The target is a nuclease from a Candidatus Woesearchaeota archaeon.

Target sequence: MKIYLLLLLVLTSCTPSSELDGPFLVIDVIDGDTLKIDSLEKIRLSGINTPEKKECHYQESKEKLNELVSNKSIYLEKDYTNKGRYGRLLRYVHTKDQDINKFLVLNGYAKVYDKYAYDTKKYKELKELEHIARLQKLGVWTCKETIIN

Starting minibinder: QLEELTEDEEDKEEMLEMIYYFMAVYPPSEPLIKLAEELFEEALKTNSLEEFKKFFSSKYSDFRNNDYDHYYSSDDDDDDDDDDDDDRRRRRR

Modelled complex:
Amino acid sequence: MKIYLLLLLVLTSCTPSSELDGPFLVIDVIDGDTLKIDSLEKIRLSGINTPEKKECHYQESKEKLNELVSNKSIYLEKDYTNKGRYGRLLRYVHTKDQDINKFLVLNGYAKVYDKYAYDTKKYKELKELEHIARLQKLGVWTCKETIIN
Amino acid sequence: QLEELTEDEEDKEEMLEMIYYFMAVYPPSEPLIKLAEELFEEALKTNSLEEFKKFFSSKYSDFRNNDYDHYYSSDDDDDDDDDDDDDRRRRRR
Repeated sequence: MKIYLLLLLVLTSCTPSSELDGPFLVIDVIDGDTLKIDSLEKIRLSGINTPEKKECHYQESKEKLNELVSNKSIYLEKDYTNKGRYGRLLRYVHTKDQDINKFLVLNGYAKVYDKYAYDTKKYKELKELEHIARLQKLGVWTCKETIIN
Repeated sequence: QLEELTEDEEDKEEMLEMIYYFMAVYPPSEPLIKLAEELFEEALKTNSLEEFKKFFSSKYSDFRNNDYDHYYSSDDDDDDDDDDDDDRRRRRR
């Protein structure tokens, strides 16, 4: 029950991954879960899905990713699987102080991709934050065709 | 009854984990630290994961509405000014 002990536990439990690769510059944001970096690699944000072009909230999710990463250095953290379909790198994306995958989920720009939960390093983390976005009915959770798996 | 006690321990761990995972979402700031402290205090007081999630959601909503603009406001200096000039640099289709 000592608040300072809880803060210490959080700080010691917040272990930054030593596997962050970077910095990179973003040269294009293709949609809300896909971007291209200055090495010309395409990055698929691991563990999340954003609306497709025909779906509700597509533009908002794309624009938010662009706002978060444009003109900033980003850092990439590998998932268990290195590449997805079509050769895109599966990564958790960070700026210096911010976890972008988590931001998009917590604020309703993305849903957690449940299909590969067993192969998603941060699945539990993302799922817990997704619940908050659902309770607030943020972003994609205002859309009439919310798919829950 | 013993299974309920085990579930309460798992619920407390989930509350604390949610706070931990949340702390990575935004850059450090005084409003973020204050929010985290409030969430920790609630996690200590409550045994209800559902009530904790509602509390979290409410406080996060306040943070987003009151502190997010303060935290995020430095990005809108230049971009609105470029709309008229953007015609010369529009992407080709």

Every structure and effect here is computed rather than measured, with designs compared by their predicted interfaces.

## Design 1: S57A+S61A

Consider S57A+S61A: predicted affinity rises relative to the start. In binder helix 3, A57 still rests against target L135 but loses serine's hydrogen bonds to target Q136, while A61 gains a backbone hydrogen bond to Q136. Alanine favors helices and suits a leucine neighbor, which may explain the pair's gain. This becomes the working design.

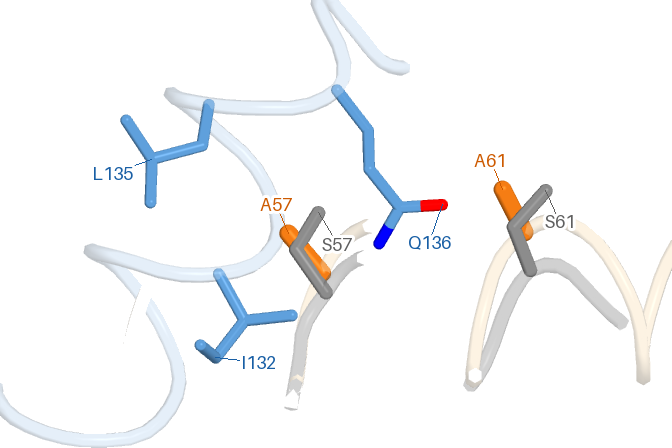
S57A+S61A, with old side chains gray, new ones orange, and target I132, L135 and Q136 blue. Dashes in these pictures mark polar contacts in a single prediction; only those that persist from model to model count as bonds in the text.

## Design 2: Y21T+K53R

Variant Y21T+K53R has lower predicted affinity than the working design. In binder helix 1, Y21 lies across target K102, E125, E128 and L129; the shorter threonine misses E128. Binder R53 settles against target H131, and the binder shifts. Losing the broad ring plausibly outweighs that closer contact.

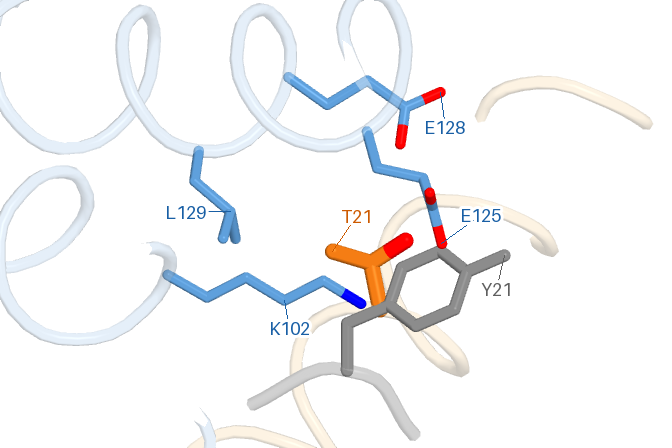
Y21T beside target K102, E125, E128 and L129.

## Design 3: D75G+D86F

Swapped into the working design, D75G+D86F leaves predicted binding about the same. Neither aspartate has a lasting target contact. The binder repositions, but its loop residue G75 only grazes target E67, and F86 in helix 4 finds no partner. Neither edit is kept.

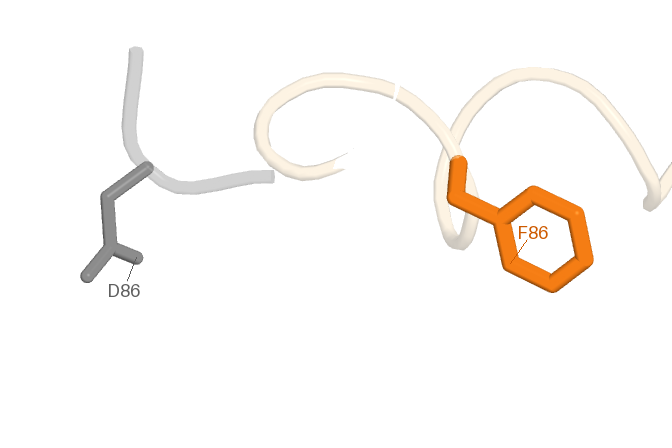
D86F, with the old binder overlaid on the new pose and no target residue nearby.

## Design 4: V25Q+L44V

In brief, the prediction for V25Q+L44V is much worse. Binder V25 nestles against target K102, F103 and L106, whereas L44 has no regular partner. The variant cannot be placed reliably, perhaps because the longer, polar glutamine fits this largely nonpolar patch poorly.

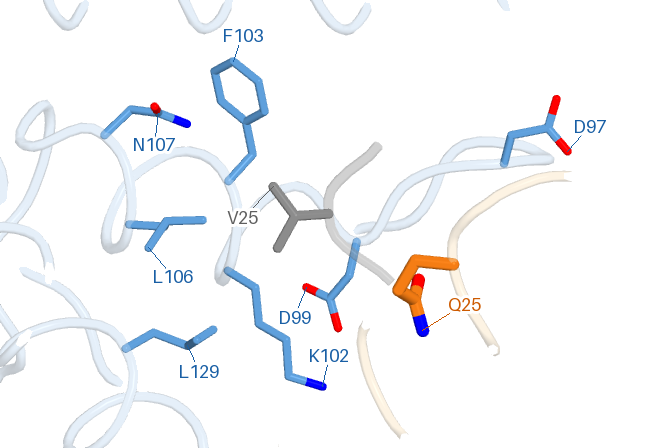
V25Q overlaid on the earlier pose, near target K102, F103 and L106.

## Design 5: E14D+Y21M

As far as predicted binding goes, E14D+Y21M is strongly detrimental. In a shifted pose, binder D14 gains a salt bridge to target K124 but stays near the like-charged E128. Binder M21 keeps target E125 and E128 while losing K102 and L129. A flexible chain seems a poor substitute for the ring.

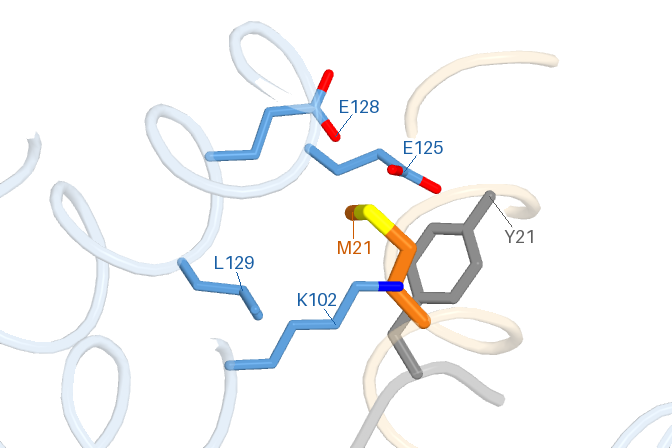
Y21M beside target K102, E125, E128 and L129.

## Design 6: L16T+Y26F

With L16T+Y26F in place, the binder is predicted to fall far behind the working design. Binder L16 only brushes target L8, and T16 loses that touch. In the binder loop, F26 contacts target F103 and L106 but lacks the hydroxyl that bonds to N107. Backbone hydrogen bonds to target Q98 and D99 also disappear, suggesting that the neighboring segment is unseated.

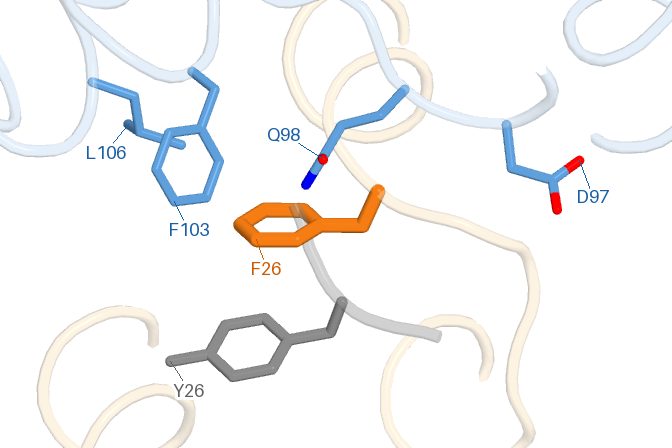
Y26F near target D97, Q98, F103 and L106, with the old binder overlaid on the new pose.

## Design 7: A24E+L44Y

Consider A24E+L44Y: predicted affinity falls. Binder E24 keeps its backbone hydrogen bond with target D99 and adds a salt bridge to K102, but brings negative charge near target D99 and E125. Binder Y44 makes no lasting contact. The binder moves, losing hydrogen bonds to target Q136; repulsion may outweigh the new bridge.

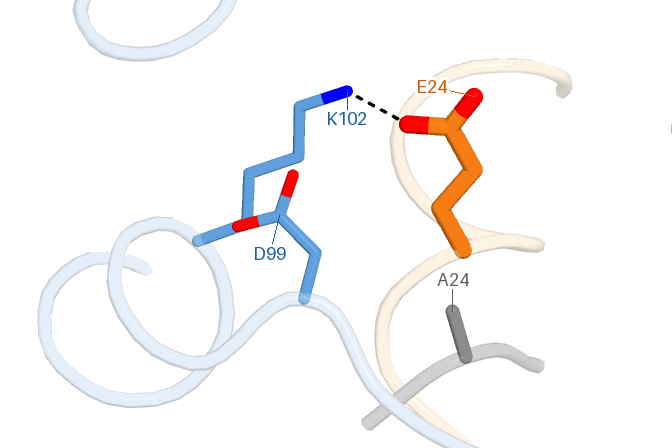
A24E beside target D99 and K102.

## Design 8: M18G+P27M

Variant M18G+P27M has sharply decreased predicted affinity. Binder M18 lies against target E128 and I132, and binder P27 against target D97 and Q98. No dependable complex emerges. Glycine removes a side chain and tends to weaken helices, while replacing proline frees the loop; either could be responsible.

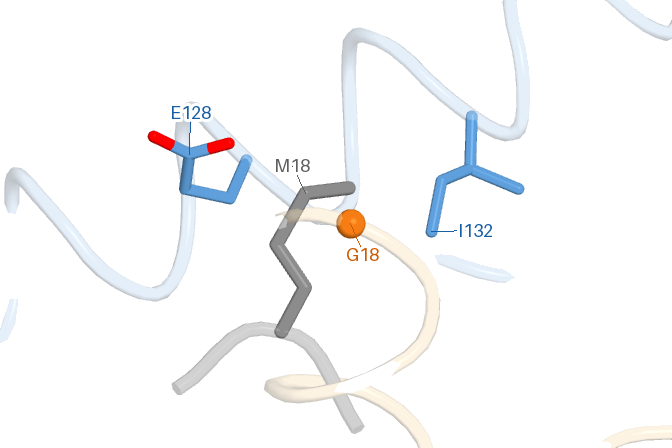
M18G beside target E128 and I132.

## Design 9: E13S+M18W

Introduced into the working design, E13S+M18W severely impairs predicted binding. Binder E13 has no regular partner, so suspicion falls on position 18. Tryptophan may be too bulky for methionine's place against target E128 and I132, though the variant's placement is too uncertain to confirm this.

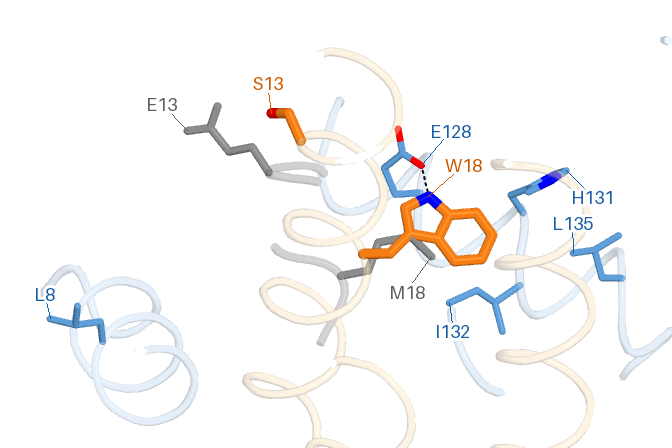
E13S+M18W with target L8, E128, H131, I132 and L135.

## Design 10: M18Q+Y21L

Summed up, M18Q+Y21L is predicted to be far worse. Binder M18 and Y21 together cover the target helix from E125 to I132. Making one polar and the other smaller probably erodes that shared surface, and no convincing binding arrangement remains.

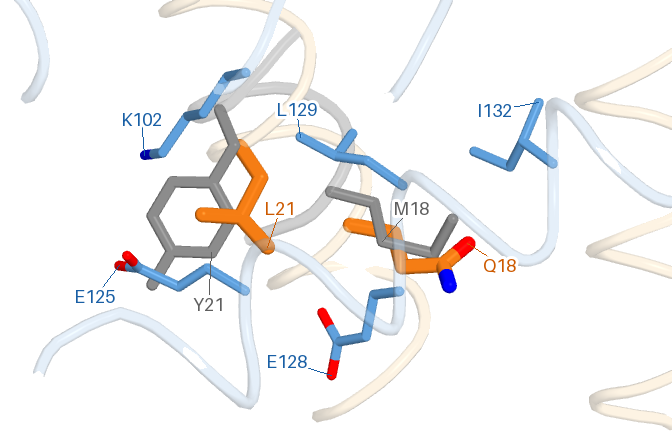
M18Q+Y21L with target K102, E125, E128, L129 and I132.

## Design 11: V25L+F56L

For predicted binding, V25L+F56L is highly detrimental. The variant's contacts cannot be trusted, but both edits preserve nonpolar character, so shape is the likely issue. Leucine may crowd valine's place by target F103 and L106, or cover target I132 less well than phenylalanine.

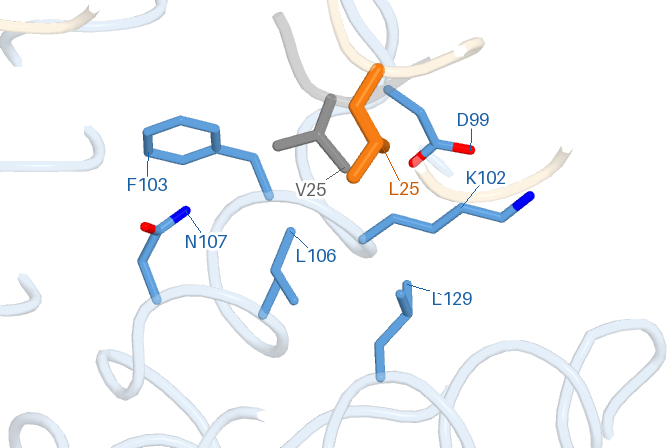
V25L near target K102, F103 and L106.

## Design 12: Y20F+A57E

Carrying Y20F+A57E, the binder is expected to greatly underperform the working design. Binder Y20 hydrogen-bonds to the backbone of target T12, which phenylalanine's side chain cannot do. Binder A57 touches target L135, an unwelcoming neighbor for a charge. Without a reliable pose, neither explanation can be singled out.

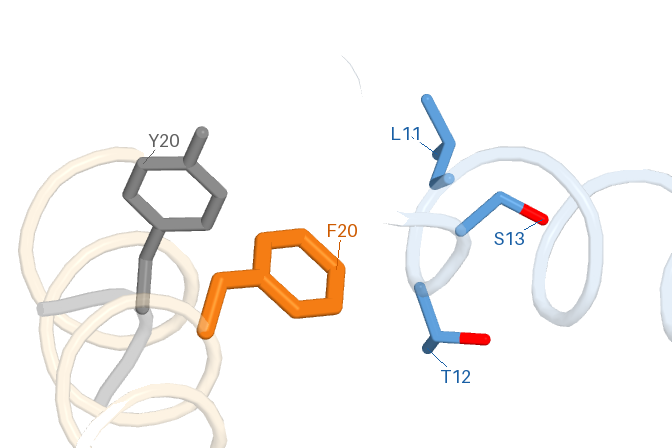
Y20F beside target L11, T12 and S13.

## Design 13: V25A+F56Y

Consider V25A+F56Y: predicted affinity drops steeply. Binder A25 retains target K102, F103 and the backbone hydrogen bond to Q98, but no longer reaches L106. Binder Y56 still meets target I132. An underfilled site at position 25 is a plausible cause, though the added hydroxyl may also matter.

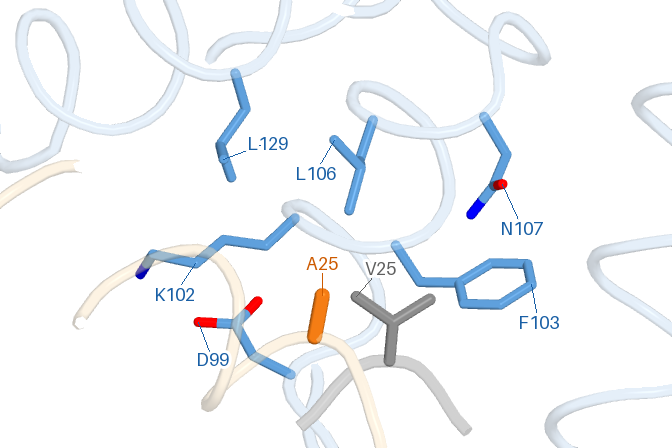
V25A near target K102, F103 and L106.

## Design 14: Y26F+Y60M

Variant Y26F+Y60M shows greatly reduced predicted affinity. Binder Y26 and Y60 rest on target F103 and L106 respectively, and both hydrogen-bond to target N107. Removing both hydroxyls and a ring may be why the binder finds no well-defined position.

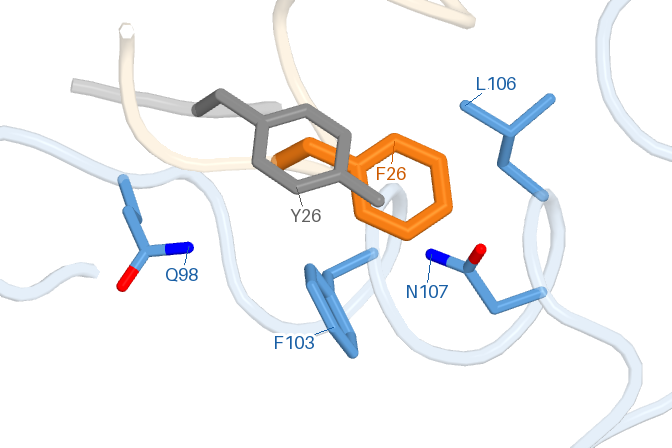
Y26F overlaid on the earlier pose, near target Q98, F103, L106 and N107.

## Design 15: Y20Q+R64K

Swapped in, Y20Q+R64K hardly alters predicted binding. As the binder shifts, Q20 trades target T12 for contact with V10 and a hydrogen bond to S13. Binder K64 bonds to target N107, replacing arginine's contacts with Q136 and L138. These flexible polar residues seem to find compensating partners. The working design stays unchanged.

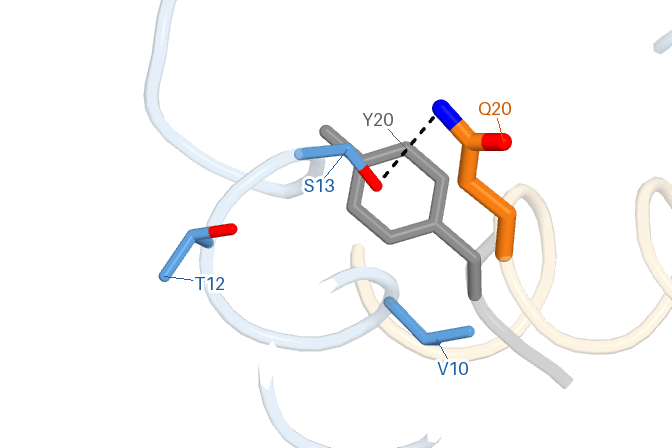
Y20Q beside target V10, T12 and S13.

## Design 16: E4G+Y21T

The computed verdict on E4G+Y21T is much worse. Binder position 4 makes no lasting contact either way. T21 again misses target E128, and a shift brings binder E17 near the like-charged target E125. That repulsion may add to the cost of losing the ring.

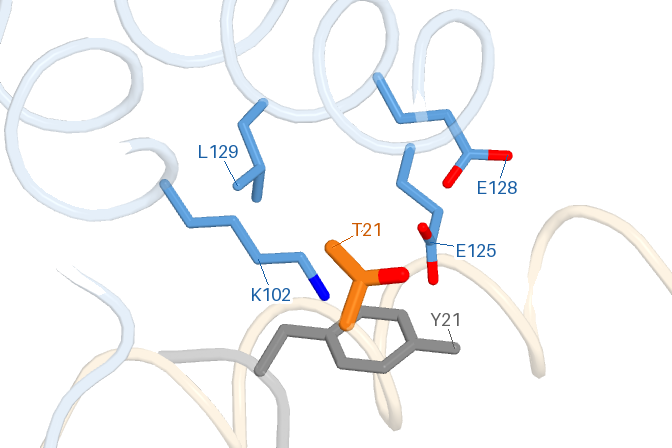
Y21T beside target K102, E125, E128 and L129.

## Design 17: Y21V+Y26L

As for modelled binding, Y21V+Y26L is very harmful. The binder gives up the ring spanning target K102, E125, E128 and L129, along with the ring on target F103. Its placement becomes uncertain, presumably because smaller aliphatic groups cannot cover those surfaces.

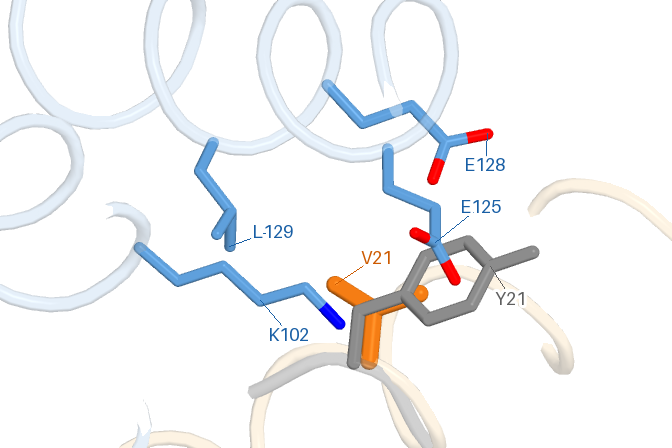
Y21V beside target K102, E125, E128 and L129.

## Design 18: E13V+R93Q

With E13V+R93Q in place, the binder is predicted to outbind the working design. The edits remove charges from helix 1 and the binder's C-terminus. Neither position holds a target contact before or after, so contacts do not explain the gain. Both edits are kept.

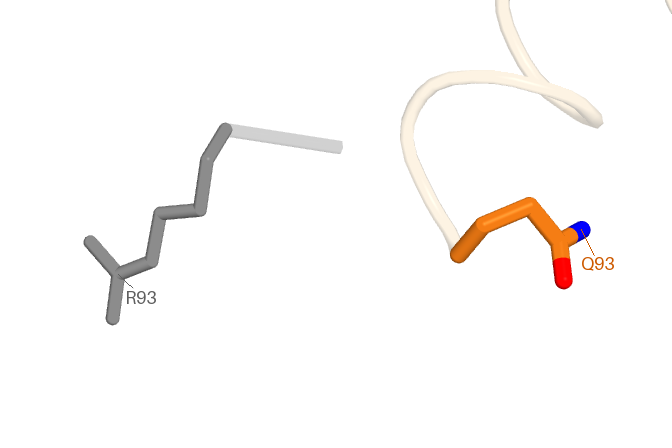
R93Q, with the old binder overlaid on the new pose and no target residue nearby.

## What the predictions favor

The best design overall carries E13V+S57A+S61A+R93Q and is predicted to bind far better than the start, with a confidently modelled interface.

Final sequence: QLEELTEDEEDKVEMLEMIYYFMAVYPPSEPLIKLAEELFEEALKTNSLEEFKKFFASKYADFRNNDYDHYYSSDDDDDDDDDDDDDRRRRRQ

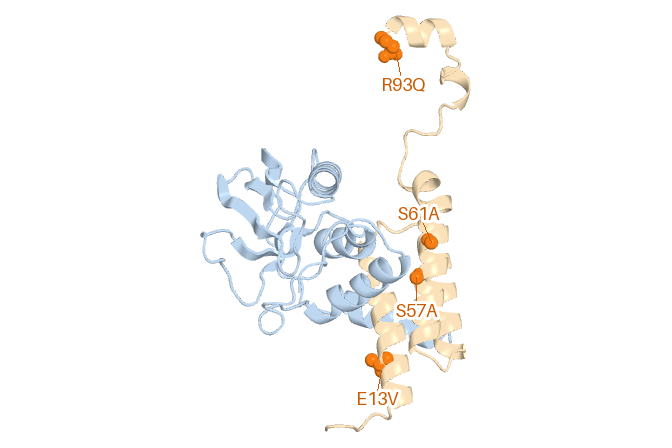
The final complex, with the target pale blue, the binder pale orange and changed side chains as orange spheres.

Because edits come in pairs, individual preferences are inferences. The predictions favor a closely fitted helix 1: flexible M18 against target E128 and I132, aromatic Y21 across target K102, E125 and E128, and valine-sized V25 against target F103 and L106. Small, neutral A24 suits the backbone pairing with target D99.

In the following binder loop, they favor Y26 on target F103, although its hydrogen bond to N107 is absent from the final model, and P27 by target D97 and Q98. In helix 3, they favor F56 on target I132, alanines at 57 and 61, and Y60 bonding to target N107. Binder positions 20 and 64 tolerate the polar replacements tried.

The predictions argue against resizing the side chains at binder positions 18 and 25 or making them polar, replacing the tyrosines at 21, 26 and 60, and placing negative charge at 24 or 57.